User: The target is an HTH luxR-type domain-containing protein from Streptosporangiales.

Target sequence: MRVDDPTRMGLSKREAEVMELIATGHSNGEIAQRLFLSEKTVKNHVNRIYAKLGVESRDTAIGRWLGTTRSDDA

Starting antibody Fv, numbered sequentially along each chain: VH: EVQLQQSGAELVRPGASVKLSCTASGFTLTDYIMHWVKQRPEQGLEWIGRIFPKYGSIRYAPKFQDKATITADTSSNTAYLQLSSLTSEDTAVYYCTRADWRTVGAMAYWGQGTTLTVSS VL: DIQMTQTTSSLSASLGDRVTISCRASQDVINFLNWYQQKPDGTVKLLIYYSSELASGVPSRFSGSGSGTDYSLTISNLEQEDIATYFCQQGLFGLATFGGGTKVEIK

Predicted starting complex, target first:
Amino acid sequence: MRVDDPTRMGLSKREAEVMELIATGHSNGEIAQRLFLSEKTVKNHVNRIYAKLGVESRDTAIGRWLGTTRSDDA
Amino acid sequence: EVQLQQSGAELVRPGASVKLSCTASGFTLTDYIMHWVKQRPEQGLEWIGRIFPKYGSIRYAPKFQDKATITADTSSNTAYLQLSSLTSEDTAVYYCTRADWRTVGAMAYWGQGTTLTVSS
Amino acid sequence: DIQMTQTTSSLSASLGDRVTISCRASQDVINFLNWYQQKPDGTVKLLIYYSSELASGVPSRFSGSGSGTDYSLTISNLEQEDIATYFCQQGLFGLATFGGGTKVEIK
Repeated sequence: MRVDDPTRMGLSKREAEVMELIATGHSNGEIAQRLFLSEKTVKNHVNRIYAKLGVESRDTAIGRWLGTTRSDDA
Repeated sequence: EVQLQQSGAELVRPGASVKLSCTASGFTLTDYIMHWVKQRPEQGLEWIGRIFPKYGSIRYAPKFQDKATITADTSSNTAYLQLSSLTSEDTAVYYCTRADWRTVGAMAYWGQGTTLTVSS
Repeated sequence: DIQMTQTTSSLSASLGDRVTISCRASQDVINFLNWYQQKPDGTVKLLIYYSSELASGVPSRFSGSGSGTDYSLTISNLEQEDIATYFCQQGLFGLATFGGGTKVEIK
């Protein structure tokens, strides 16, 4: 469960990349620039990520993403 | 100015426990991921684990899961690494580091290191 | 867990040489790959982040490249102060697995 597979929780490789950039503090515009995508495309990825993580906010997404490896849930 | 000030050198006996500290200045500890890194000369740099206090998120490398406990005290702006059941394998320099979003989560800031010697 | 391999543990080169240090991940790290320099006195600093981005204050003779599982650090014009050990590190999921390090000496 606390594995180092970026596709954990059903995310595609691109979605895992977007989620890591979110978790490091990037805005959607900054993610778009870095990945050579439109902001609309990034927003669509973010919405799919939220659905797959079962969350509705950026802060909750970050907490779920990092907290899936919390030591007390083994 | 960001600084990480680590506690002083420790000399301890096998079987004991030790708690190392890393006090942050120039930023609020709760807002950042803080890592702990071990270095023995033969093994290079080894990641122990990290804490993101804002989210209550703690993660350990598998090798350190039963050895290390990472905590943070927001009132003193200090992160801690506790090591239990010490053996000679725990003799090392221990660094605390802070991740930075400007560097995409890389460890941009390093403490000066704390030398731990476990001697029978 | 992701293993990071630096197959070259040490190398010697002359001043002015181009030096390339390799790093291989056991699985795709999608550019979340960083490089650190540790001087002989133990001081560690970030050189390259996200595969190829130069950290603040790092000389332009340092560069990073690669993708997927294969990454490299290049020093285009080796200088005396570049005597150090260089570590790669993957940063996915807030993890931080280091390679074994590559020691660079001038000769």

Advisor: All structures and binding changes here come from a prediction model, not from measurement.

User: The first variant changes heavy-chain R to F at position 59 and light-chain F to Y at position 32. R59 grazes target R2, V3 and D4, while F32 rests against target E17, E20 and L21. Which way does predicted binding move?

Advisor: Sharply downward. The model finds no reliable pose, and the two edits' effects cannot be separated. The starting design remains the working design.

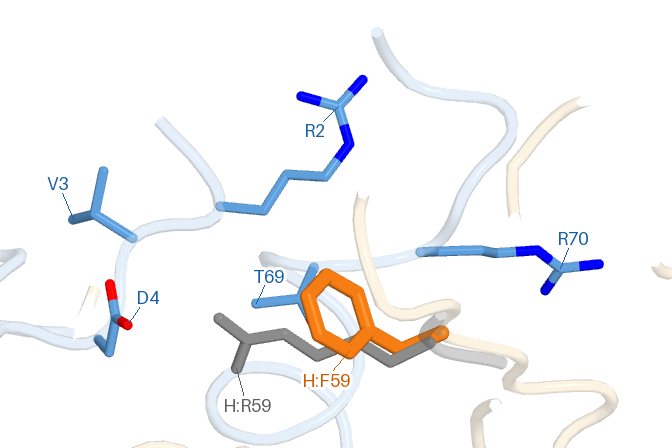
Heavy-chain R to F at position 59, overlaid on the earlier pose near target R2, V3, D4, T69 and R70, with the old side chain gray, the new orange and the target blue. In every panel, a dashed line is a polar contact in that particular model; some don't hold up in repeat predictions, and the text doesn't count them.

User: Explain what heavy-chain V to Q at position 104 does. This CDR-H3 valine leans on target H26.

Advisor: It greatly impairs predicted binding and is dropped. The docking becomes uncertain, perhaps because a longer, polar side chain fits poorly where compact valine sat.

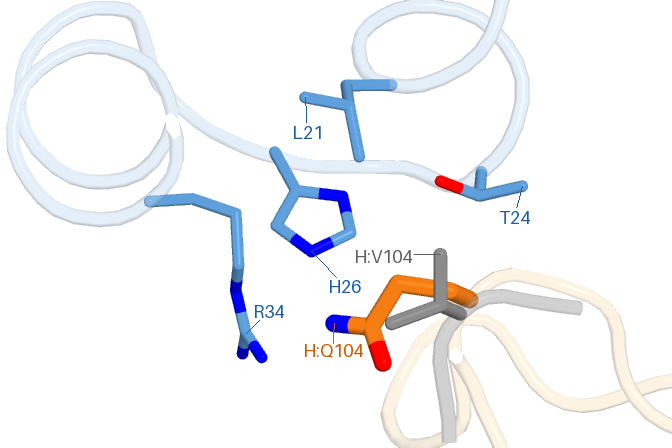
Heavy-chain V to Q at position 104, with target L21, T24, H26 and R34.

User: How does light-chain F to L at position 32 affect recognition? That is the CDR-L1 ring against target E17, E20 and L21.

Advisor: Predicted recognition improves, making this the working design. L32 keeps only the contact with target E20, and light-chain Y50 loses its hydrogen bond to target E17. A smaller side chain may sit more easily against this helix, though the lost contacts do not explain the gain.

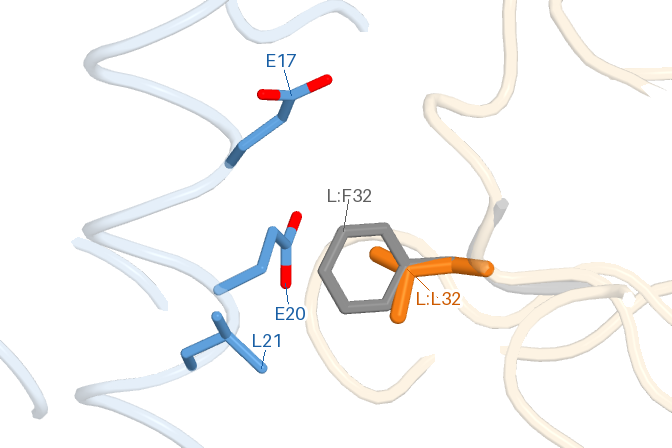
Light-chain F to L at position 32, with target E17, E20 and L21.

User: Would you keep or drop heavy-chain I to L at position 58 with light-chain D to N at position 28? I58 brushes target T69, and D28 forms a salt bridge with target K13.

Advisor: Drop it; predicted binding suffers badly, with no dependable pose. Neutral asparagine cannot form that salt bridge, but the heavy-chain edit could also be responsible.

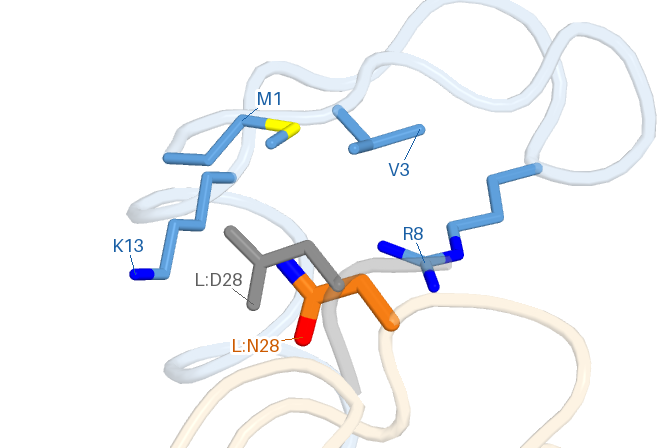
Light-chain D to N at position 28, with target M1, V3, R8 and K13.

User: Where does binding go with light-chain L to F at position 92? This CDR-L3 leucine nestles against target P6 and E20.

Advisor: Steeply downward in the prediction, so L92 stays. The complex is no longer placed with confidence, and the rigid ring may be an awkward fit here.

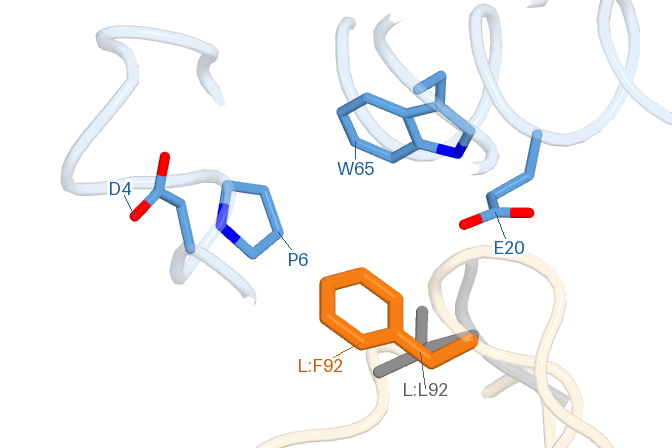
Light-chain L to F at position 92, with target D4, P6, E20 and W65.

User: Explain the effect of heavy-chain R to Y at position 50 with light-chain L to I at position 95. R50 hydrogen-bonds to the backbone of target L66, and L95 skims target D4.

Advisor: The pair severely impairs predicted binding and is discarded. No convincing pose emerges. Losing arginine's backbone bond is a plausible cause, though neither edit is tested alone.

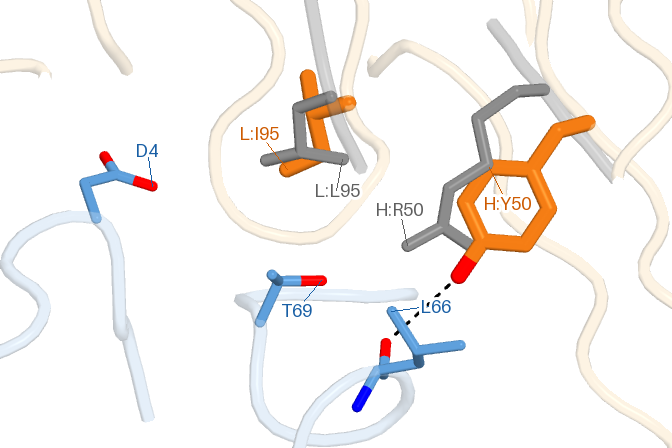
Heavy-chain R to Y at position 50 and light-chain L to I at position 95, with target D4, L66 and T69.

User: Help me understand light-chain G to H at position 91, where glycine only just reaches target E20.

Advisor: Predicted recognition suffers greatly, so G91 stays. The pose is unreliable, and so faint a contact explains little. CDR-L3 may need glycine's small size or backbone freedom.

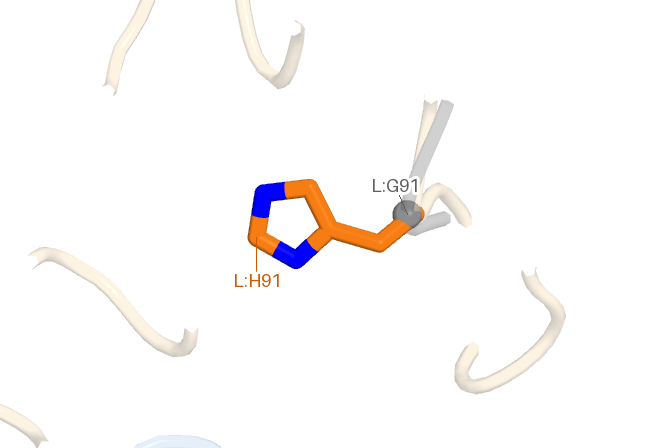
Close-up of light-chain G to H at position 91.

User: Keep or drop heavy-chain Y to M at position 55 with light-chain D to G at position 28? Y55 hydrogen-bonds to target D59 and lies against it and I62. D28 pairs with target K13.

Advisor: Drop it; predicted binding falls a long way, and the model cannot settle on a pose. Both the tyrosine hydroxyl and the aspartate charge are gone, and either loss could matter.

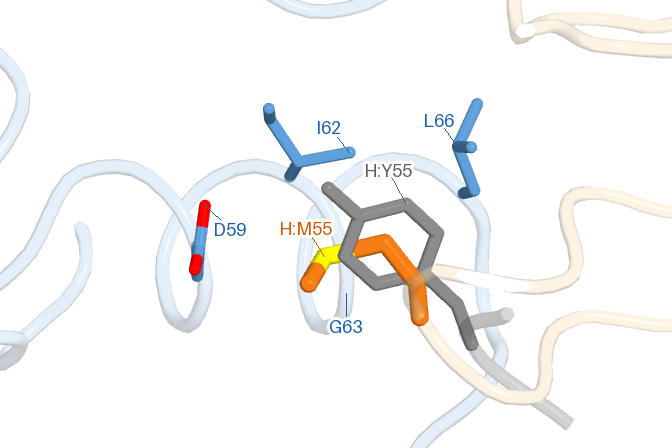
Heavy-chain Y to M at position 55, with target D59, I62, G63 and L66.

User: Which direction does binding take with light-chain F to R at position 93? F93 lies along target V3, D4, D5, P6 and W65, with a backbone hydrogen bond to target E20.

Advisor: Strongly upward in the prediction, giving a new working design. R93 keeps the E20 bond, rests against target M9 and W65, and hydrogen-bonds to W65's backbone. Arginine probably suits the spot because its long stem can pack while its tip donates hydrogen bonds.

The target's N-terminal segment also seems to shift. Light-chain Q27 gains a hydrogen bond to target T7, and light-chain D28 a salt bridge with target R8. Light-chain D1 no longer sits near the like charge of target D4, and light-chain L92 loosens against target E20.

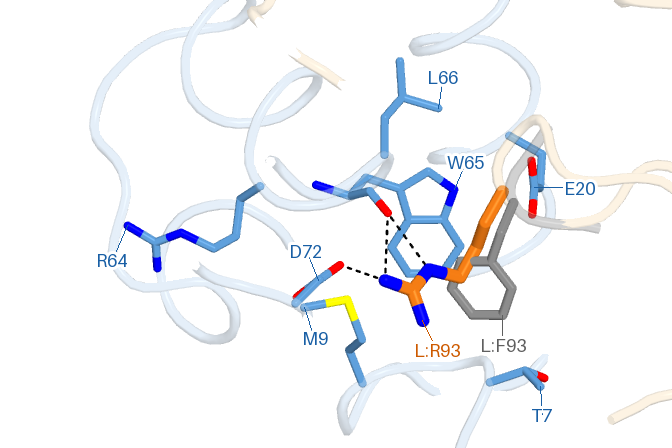
Light-chain F to R at position 93, with target T7, M9, E20, R64, W65, L66 and D72.

User: Explain what light-chain G to K at position 94 does. The glycine lightly touches target L66.

Advisor: It heavily impairs predicted binding, so G94 stays. There is no trustworthy pose to inspect, but lysine might crowd the interface or distort the loop beside light-chain R93.

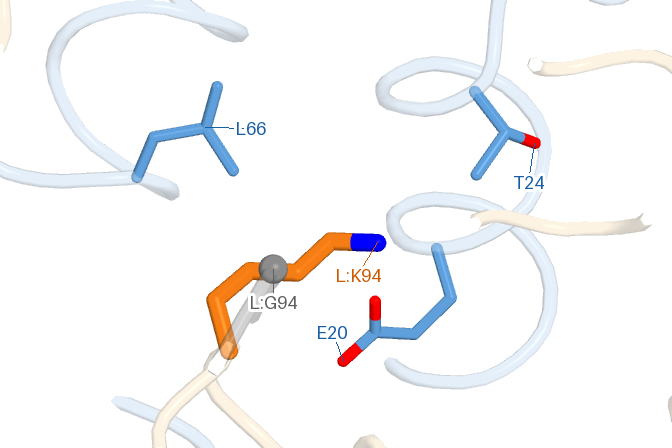
Light-chain G to K at position 94, overlaid on the earlier pose near target E20, T24 and L66.

User: How does light-chain L to F at position 92 affect recognition with R93 present? L92 now just brushes target T7 and E20.

Advisor: Predicted recognition suffers, and leucine is retained. This time F92 settles against target T7, R8 and W65, yet the added contact brings no benefit. Losses in both settings suggest the ring suits this loop less well than leucine.

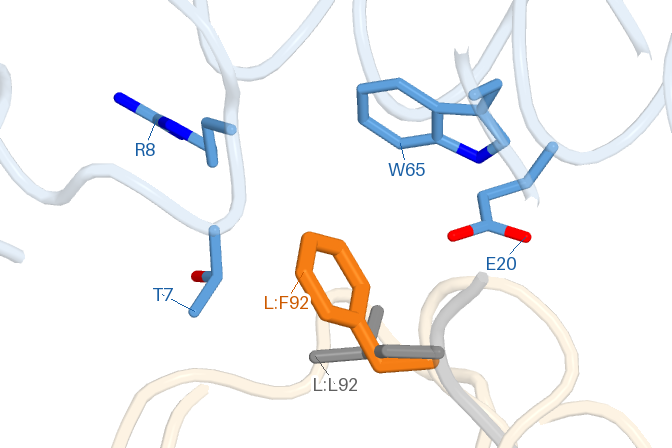
Light-chain L to F at position 92, with target T7, R8, E20 and W65.

User: Would you keep heavy-chain G to R at position 56? This CDR-H2 glycine grazes target T68 and T69.

Advisor: Either way; predicted binding hardly shifts, so the working design is unchanged. Heavy-chain R56 and I58 gain hydrogen bonds to target T69, but through their backbones, so the new side chain appears to add little.

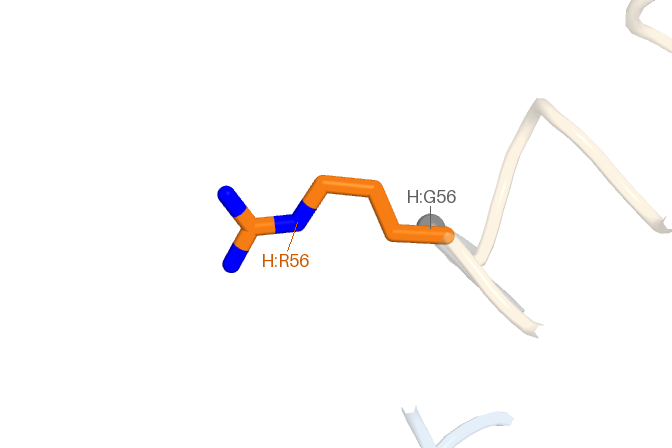
Close-up of heavy-chain G to R at position 56.

User: Which way does binding move if heavy-chain G to R at position 56 comes with heavy-chain W to K at position 101? G56 skims target T68 and T69, and W101 skims target T24, H26 and E30.

Advisor: Upward in the prediction, and both edits enter the working design. K101 lies against target G25 and H26, makes a backbone hydrogen bond to H26, and forms a salt bridge with target E30. R56 merely brushes target T68, while heavy-chain I58 gains packing against target T69. Since R56 alone is neutral, lysine's charge pairing probably drives the gain, though the edits may cooperate.

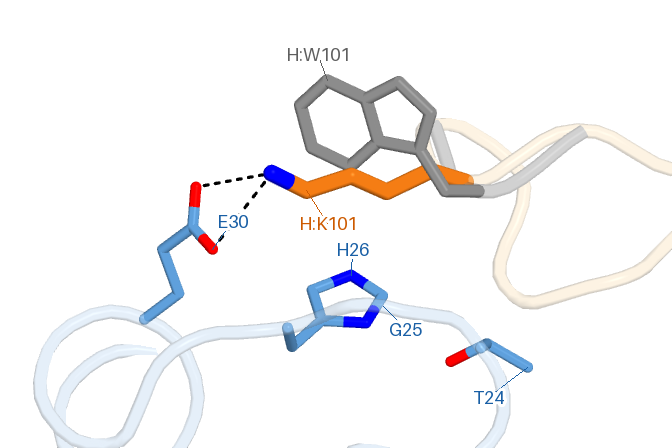
Heavy-chain W to K at position 101, with target T24, G25, H26 and E30.

User: Explain the effect of heavy-chain S to T at position 57 with light-chain Y to S at position 50. S57 hydrogen-bonds to the backbone of target L66 and G67, and Y50 rests on target R34.

Advisor: Together they greatly impair predicted binding, and neither is kept. T57 loses those bonds, S50 scarcely reaches R34, and heavy-chain I58 loses its packing against target T69. Threonine's methyl may misalign the hydroxyl, and serine lacks a ring to lay against arginine. Their shares of the loss are unknown.

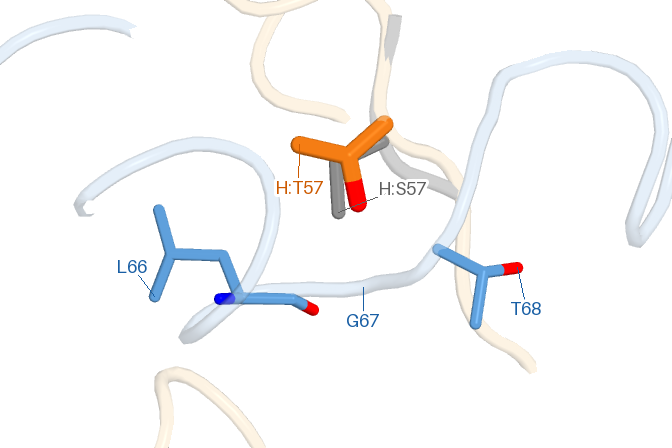
Heavy-chain S to T at position 57, with target L66, G67 and T68.

User: What happens to recognition with heavy-chain K to Y at position 101 and light-chain L to D at position 92? K101 engages target G25, H26 and E30, and L92 sits against target T7.

Advisor: Predicted recognition suffers severely, leaving no credible pose, and the variant is dropped. Tyrosine gives up the salt bridge, while aspartate puts a negative charge near target E20. Either could contribute.

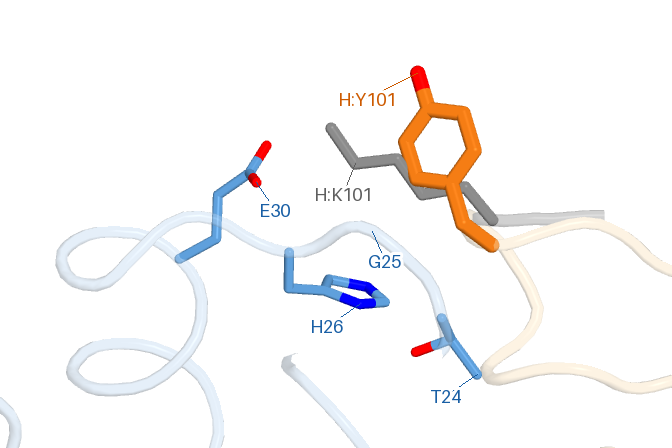
Heavy-chain K to Y at position 101, overlaid on the earlier pose near target T24, G25, H26 and E30.

User: Which design is best overall, and what does this target want?

Advisor: The best carries light-chain L32 and R93 with heavy-chain R56 and K101. It has a confidently modelled interface and far better predicted binding than the start.

Final sequence: VH: EVQLQQSGAELVRPGASVKLSCTASGFTLTDYIMHWVKQRPEQGLEWIGRIFPKYRSIRYAPKFQDKATITADTSSNTAYLQLSSLTSEDTAVYYCTRADKRTVGAMAYWGQGTTLTVSS VL: DIQMTQTTSSLSASLGDRVTISCRASQDVINLLNWYQQKPDGTVKLLIYYSSELASGVPSRFSGSGSGTDYSLTISNLEQEDIATYFCQQGLRGLATFGGGTKVEIK

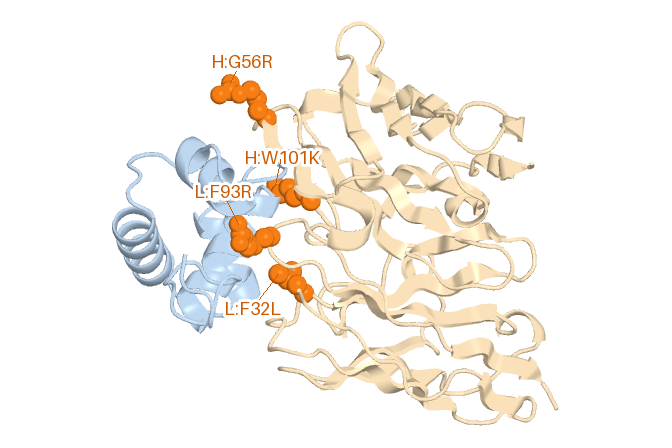
The whole final complex, with the target pale blue, the binder pale orange and the changed side chains as orange spheres.

The predictions favor a long hydrogen-bond donor at light-chain 93, reaching the backbone of target P6 and W65, and leucine at light-chain 32 against target E20. They also favor matched charges: heavy-chain K101 with target E30, light-chain D28 with target R8 and K13, and light-chain E53 with target R34.

In the modelled interface, heavy-chain R50, S57 and R59 donate hydrogen bonds to the target backbone around L66, and heavy-chain Y55 bonds to target D59. Packing comes from heavy-chain F52 against target L66, light-chain I30 against target K13, A16 and E17, and light-chain Y50 against target R34. Support for these residues comes only from contacts or paired edits.

The predictions disfavor histidine at light-chain 91, lysine at light-chain 94, phenylalanine at light-chain 92 and glutamine at heavy-chain 104. At those positions they favor the two glycines, leucine and valine over added bulk.